# A nanobody interface with a CBS-domain protein

The target was the conserved protein with CBS domains from *Pyrobaculum aerophilum*.

Target sequence: MALSRLRDLINESLALKSAFRKKVALRYSAYDAAPRELITIGPEKTLKEAVDLMVKYNIGFLPVVEGGKLLGVLSESDVMRLVAQGVDLNTPISVYMNTKPITVSKQSTLREAAELMVKHNIRHLPVIEDGKVVAVLSVKDIVKVIG

Starting nanobody, numbered sequentially rather than by an antibody scheme: QVQLQESGGGLVMTGGSLRLSCAVSGRAAGADAMAWFRQAPGKEREFVSGMNLVLDRTYSADSVKDRFTISRDKTKNTVYLQMNSLKPEDTAVYYCAAIRSVIRRGSRGPVTYIYWGQGTQVTVSS

The predicted pose of the binder on its target:
Amino acid sequence: MALSRLRDLINESLALKSAFRKKVALRYSAYDAAPRELITIGPEKTLKEAVDLMVKYNIGFLPVVEGGKLLGVLSESDVMRLVAQGVDLNTPISVYMNTKPITVSKQSTLREAAELMVKHNIRHLPVIEDGKVVAVLSVKDIVKVIG
Amino acid sequence: QVQLQESGGGLVMTGGSLRLSCAVSGRAAGADAMAWFRQAPGKEREFVSGMNLVLDRTYSADSVKDRFTISRDKTKNTVYLQMNSLKPEDTAVYYCAAIRSVIRRGSRGPVTYIYWGQGTQVTVSS
Repeated sequence: MALSRLRDLINESLALKSAFRKKVALRYSAYDAAPRELITIGPEKTLKEAVDLMVKYNIGFLPVVEGGKLLGVLSESDVMRLVAQGVDLNTPISVYMNTKPITVSKQSTLREAAELMVKHNIRHLPVIEDGKVVAVLSVKDIVKVIG
Repeated sequence: QVQLQESGGGLVMTGGSLRLSCAVSGRAAGADAMAWFRQAPGKEREFVSGMNLVLDRTYSADSVKDRFTISRDKTKNTVYLQMNSLKPEDTAVYYCAAIRSVIRRGSRGPVTYIYWGQGTQVTVSS
């Protein structure tokens, strides 16, 4: 066997192992990849209180919940657009929140989550179990697992 | 083109009542929330009362929550503000606002648009 042909077989084997590792990582669950700490806010809280939480916890995304049930979401991008429009920060976030967020289930894979993030141009997905938010998955969390 | 038309403002005595109306059309008709704001001379525009149209829930500022009620008539595409027990400090221009979240290509998630009405004057005299 020529050394060039042996090198090609080794390179093909390494490429196959890399593809397999990426496939395995992408089957990891969205719940298991998400941070354990979950910060949420009630729908009656003001935009100012939402900003204060985002700053306090250094986060860019808040699930709006009542009794654990997801009612909507508010992102730092939403807040930035609202501030640019000169809105009253004492307004309840229920007035401004997105009431139809894209979500994933507890059993959803990182591949499914990543595909949704790309499709909808979003960086965060609430993870839902039995109608309740149990975690928030970010692009950063996915990259950490597969990178 | 006009997408929010307020009406029902005017002069009323202390303790009186008014009902403001906001007719919704165009792109504002797809709103996810409706709200009333007010601006008194020399003051910032402030939130008065709002309604999340998806959840069918209402919210009001503490200063008015016992006196003002927001509601809607889906068949007329109209939102109302019932104002009872009016006080001189309620004197302001009242603005209707429609809040609509839409998905736009190239943006980071849904984009929120706010449509404003022209305002209607409410004057409460002693």

All structures and binding effects described here were computed rather than measured.

## The CDR3 contacts

With R108N/I114Y in place, the binder was predicted to underperform the starting design by a wide margin. In CDR3, R108 had rested against target R123 despite their like charges, and I114 against target Q85. The variant could not be placed reliably on the target, and neither mutation could be blamed alone.

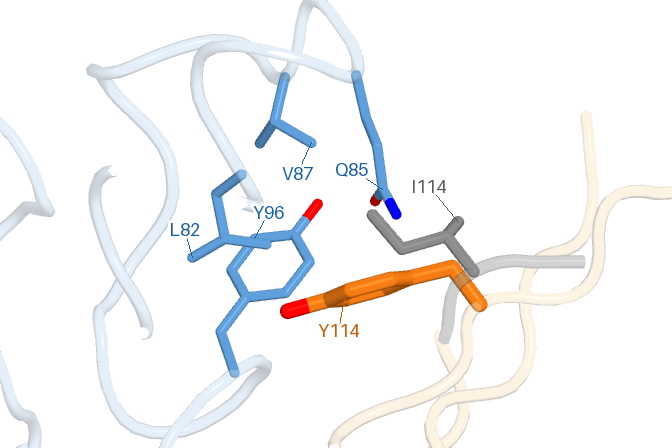
Binder I114Y near target L82, Q85, V87 and Y96, with the old side chain gray, the new one orange and target residues blue. Throughout, dashed lines are the polar contacts of just the one model drawn; a bond that most other predictions lack is treated as absent in the text.

Carrying I114R, the binder was expected to attach less firmly than the starting design. The arginine formed hydrogen bonds with target Q85 and Y96, and binder D32 gained a salt bridge to target K100. However, binder L55 and S107 lost their respective interactions with target M97 and N121, which may have outweighed these additions.

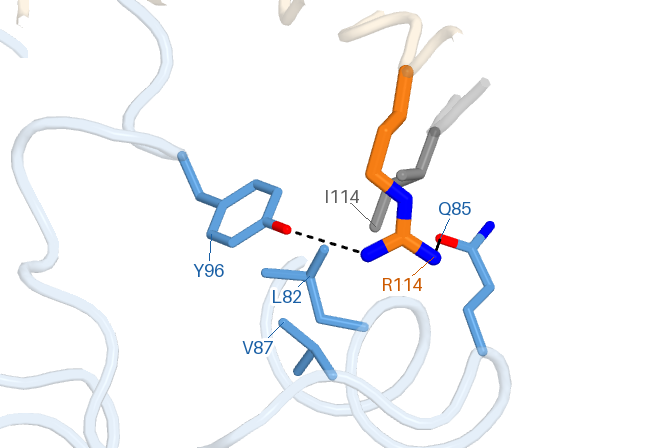
Binder I114R beside target L82, Q85, V87 and Y96.

In the G109F variant, the modelled association was weaker than in the starting design. Glycine's backbone had been hydrogen-bonded to that of target N121, whereas phenylalanine merely leaned against this residue. Backbone bonds from binder S107 to target N121 and binder P110 to target R81 also vanished, suggesting a disturbed loop.

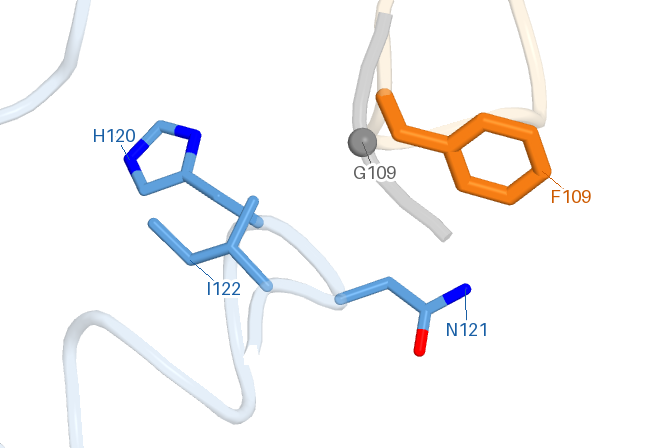
Binder G109F beside target H120, N121 and I122.

Compared with the starting design, the binder carrying I99L showed a large loss of predicted affinity. In CDR3, I99 had nestled against target V95 and Y96, but leucine yielded no dependable binding arrangement. Since these isomers are similarly hydrophobic, the position of the branch probably mattered.

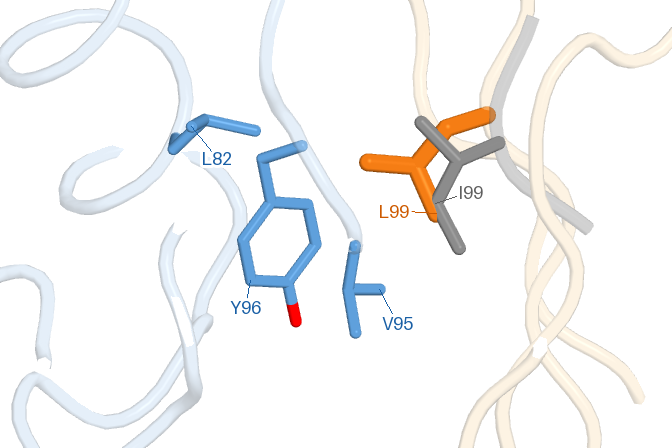
Binder I99L with target L82, V95 and Y96.

## Polar contacts of CDR2 and CDR3

Once the binder acquired R57S, the complex was computed to be less stable. In CDR2, R57 had formed a salt bridge with target E66, while the short, neutral serine found no lasting partner. Hydrogen bonds from binder Y59 to target S94 and binder P110 to target R81 were also lost.

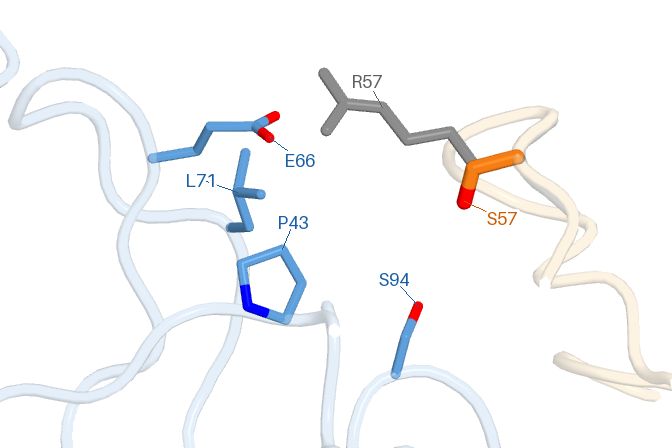
Binder R57S near target P43, E66, L71 and S94.

The R57Y/G106D variant was predicted to bind far less avidly than the starting design. Tyrosine could not supply a positive charge for target E66, and aspartate replaced a flexible CDR3 glycine that had grazed target N121. No trustworthy complex emerged, and the two effects could not be separated.

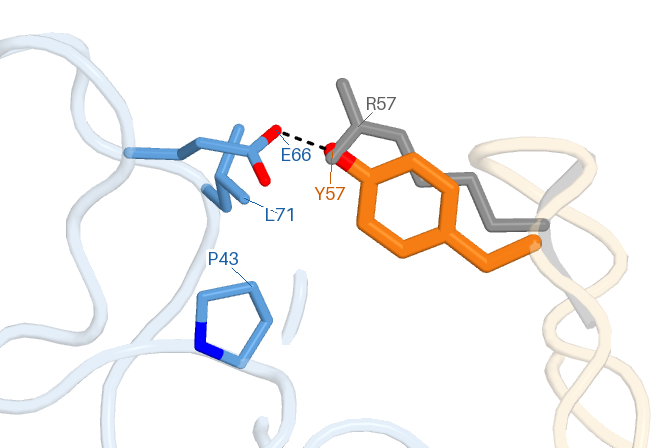
Binder R57Y near target P43, E66 and L71.

With G109A in place, the binder appeared in the calculations to fall far short of the starting design. Alanine only brushed target H120, N121 and I122, and the backbone bonds from binder positions 109 and 110 were again missing. The loop may require a conformation accessible to glycine, although the contacts did not establish why alanine fared worse than phenylalanine.

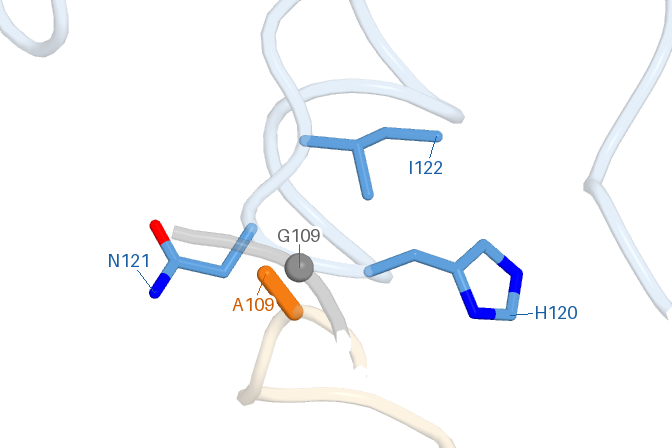
Binder G109A beside target H120, N121 and I122.

Carrying R57A, the binder was expected to attach much less firmly. As with serine, the salt bridge to target E66 disappeared, and new packing of binder F47 against target V95 and binder Y59 against target P43 did not compensate. Both substitutions pointed to the value of the charge pair, though the contacts left alanine's larger penalty unexplained.

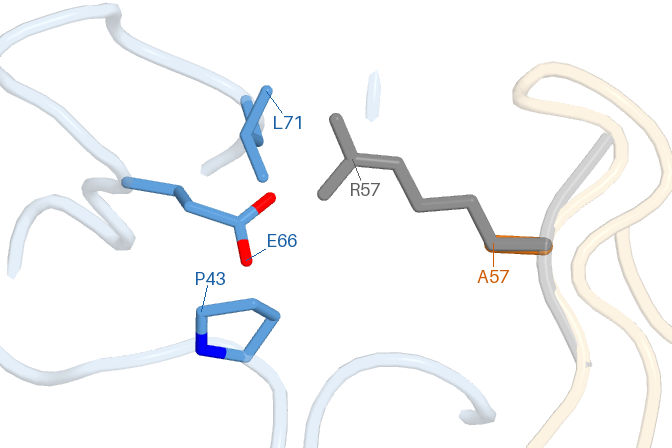
Binder R57A near target P43, E66 and L71.

In the N52A/I114F variant, the computed association was far weaker than in the starting design. Alanine removed the CDR2 amide that had bonded to the backbone of target S94, while phenylalanine enlarged the side chain facing target Q85. The binding geometry was uncertain, and either change could have been responsible.

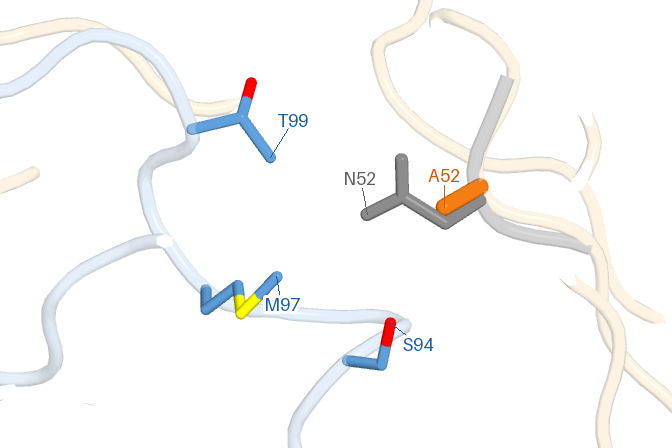
Binder N52A, superimposed on the earlier design's pose, with target S94, M97 and T99.

## Side-chain packing in CDR3 and CDR2

Compared with the starting design, the binder carrying T112I showed a gain in predicted affinity. This CDR3 threonine had offered a backbone hydrogen bond to target Q85, whereas isoleucine settled against target D78 and L82. Replacing a hydroxyl with hydrocarbon plausibly buried more nonpolar surface beside that leucine. The variant became the best design so far and the basis of the next step.

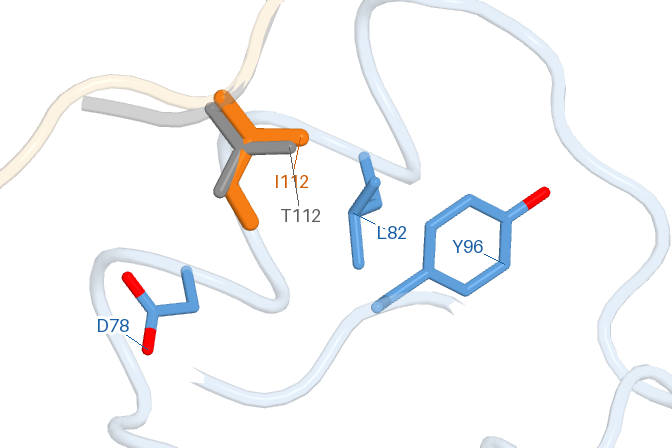
Binder T112I with target D78, L82 and Y96.

When this design acquired Y59L, the complex was computed to be much less stable. The CDR2 tyrosine had lain against target E44, P92 and S94 and formed a hydrogen bond with the serine. Leucine gave no credible placement, perhaps because it lacked both the broad ring and the hydroxyl.

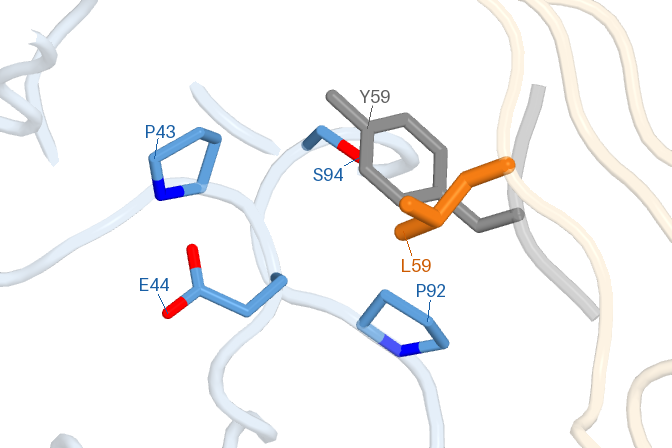
Binder Y59L with target P43, E44, P92 and S94.

The R57A/P110V variant was predicted to bind far less avidly than the best design so far. It lacked both the arginine that paired with target E66 and a proline that probably stiffened CDR3, and its position on the target was unresolved. R57A had already been costly alone, so this step said little about valine.

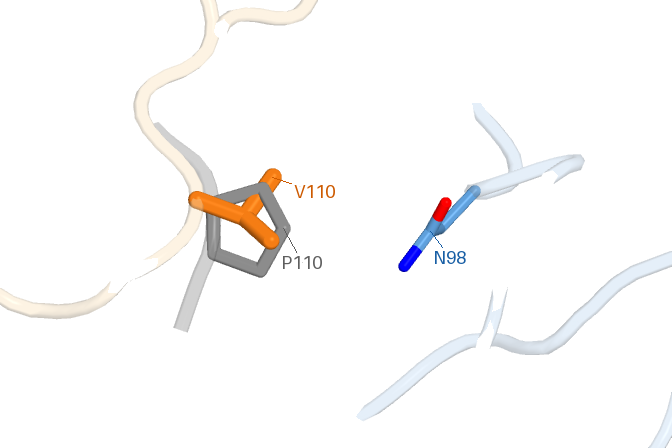
Binder P110V, overlaid on the earlier design's pose, near target N98.

With I99A in place, the binder was predicted to perform far below the best design so far. No reliable complex was obtained, but a methyl group could hardly fill the space isoleucine had occupied against target V95 and Y96. Together with I99L, this suggested that both volume and shape mattered.

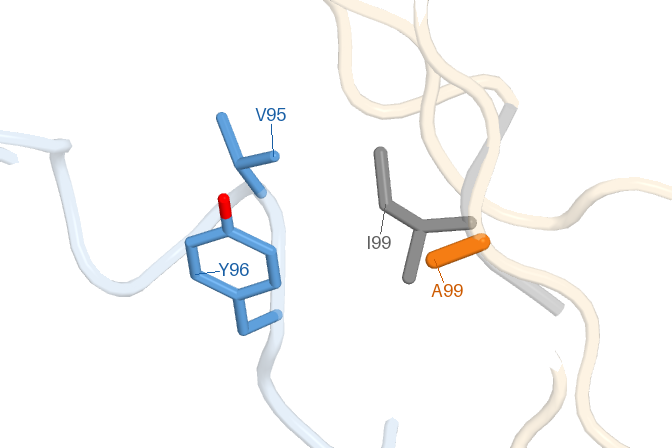
Binder I99A, superimposed on the earlier design's pose, with target V95 and Y96.

## Around target V95 and along CDR3

Carrying A33S/L55I, the binder was expected to attach more firmly than the best design so far. In CDR1, serine preserved alanine's contact with target V95 and added a hydrogen bond to its backbone. In CDR2, leucine had pressed against target L71 and M97, whereas isoleucine only skimmed these and S94. The new bond offered a plausible explanation, but neither mutation was tested alone. Both were carried forward with T112I.

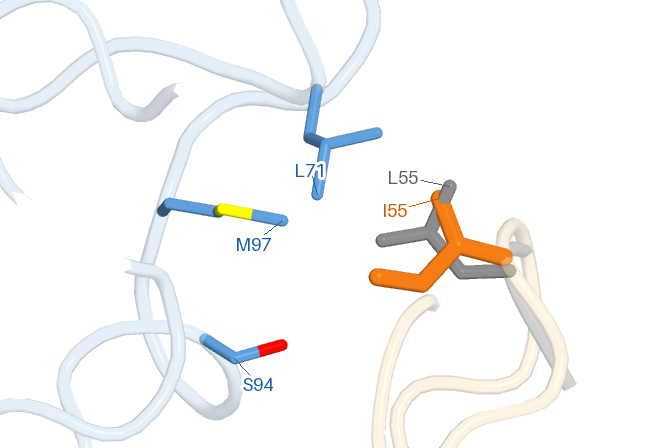
Binder L55I near target L71, S94 and M97.

In the A35V/P110D variant, the modelled association was far weaker than in this updated design. Valine tightened a marginal CDR1 contact with target V95, but binder I99 lost its hold on that residue, as did binder V111 on target R81. Aspartate, like proline before it, made only glancing contacts. Crowding by valine or a loosened CDR3 might have contributed.

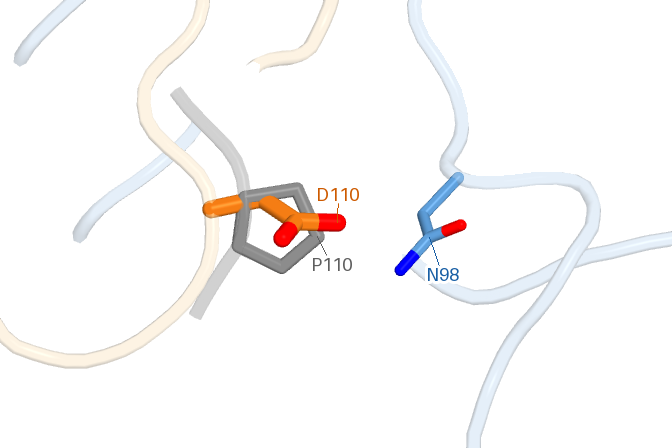
Binder P110D near target N98.

Compared with the best design so far, the binder carrying G106N/I112L showed a loss of predicted affinity. Asparagine found no steady partner where glycine had grazed target N121. Leucine kept target L82 and reached Y96, but gave up the D78 contact and the backbone bond to Q85, which binder I112 made in the parent design. The bond between binder G109 and target N121 also disappeared, though the responsible mutation remained unclear.

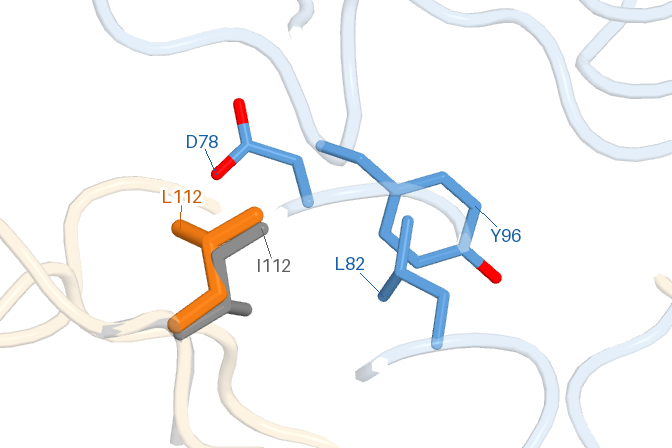
Binder I112L with target D78, L82 and Y96.

Once the binder acquired S33F/I99V, the complex was computed to be much less stable. Phenylalanine replaced the hydroxyl bonded to target V95 with a bulky ring, while valine shortened the side chain facing target V95 and Y96. Without a dependable structure, crowding and lost packing both remained possible causes.

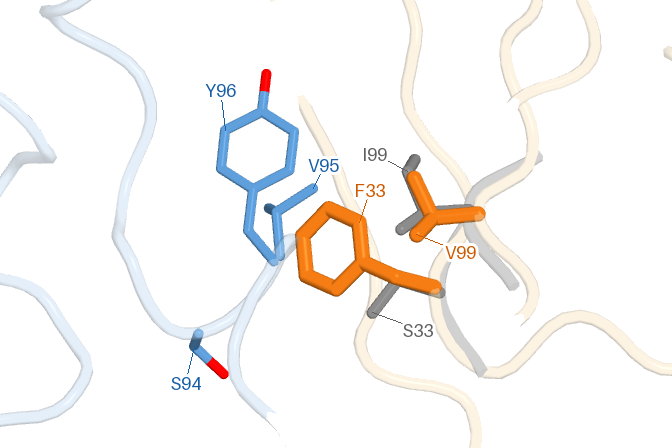
Binder S33F/I99V, overlaid on the earlier design's pose, with target S94, V95 and Y96.

The I103R variant was predicted to bind about as well as the best design so far. This CDR3 isoleucine had made no persistent contact, and although the longer arginine reached target I102, it brought no evident benefit. The mutation was not retained.

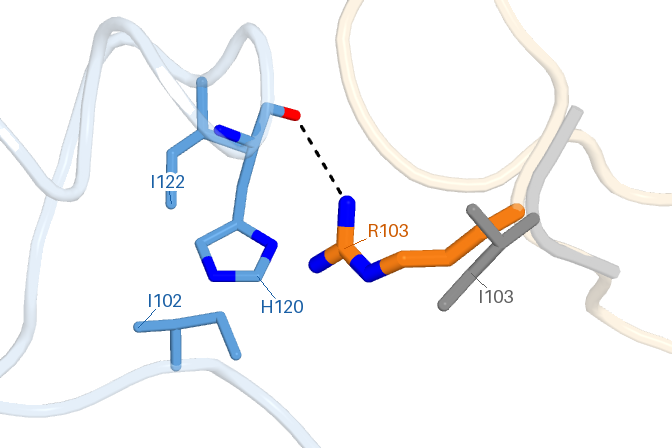
Binder I103R near target I102, H120 and I122.

## The interface as a whole

The best design overall carried A33S/L55I/T112I and was predicted to bind far better than the starting nanobody, with a confidently modelled interface.

Final sequence: QVQLQESGGGLVMTGGSLRLSCAVSGRAAGADSMAWFRQAPGKEREFVSGMNLVIDRTYSADSVKDRFTISRDKTKNTVYLQMNSLKPEDTAVYYCAAIRSVIRRGSRGPVIYIYWGQGTQVTVSS

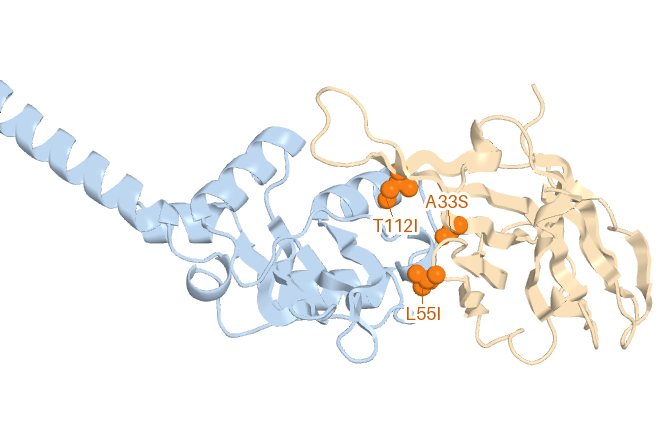
The whole final complex, with the target pale blue, the binder pale orange and side chains differing from the start as orange spheres.

The predictions favored a close fit around target S94, V95 and Y96, supplied by a small hydrogen-bonding serine at binder position 33, tyrosine at 59 and isoleucine at 99. They also favored arginine at binder position 57 opposite target E66, glycine at 109 against the backbone of target N121, and isoleucine at 112 against target D78 and L82. Binder N52 and the framework residue F47, which lay against target D88, T91 and P92, kept their contacts but were never varied alone.

The changes to avoid, by these predictions, were removing the charge at binder position 57, adding a side chain at 109, reshaping or shrinking I99, and substituting leucine at 59 or arginine at 114. Additional contacts did not guarantee stronger predicted binding, particularly when existing ones were lost elsewhere.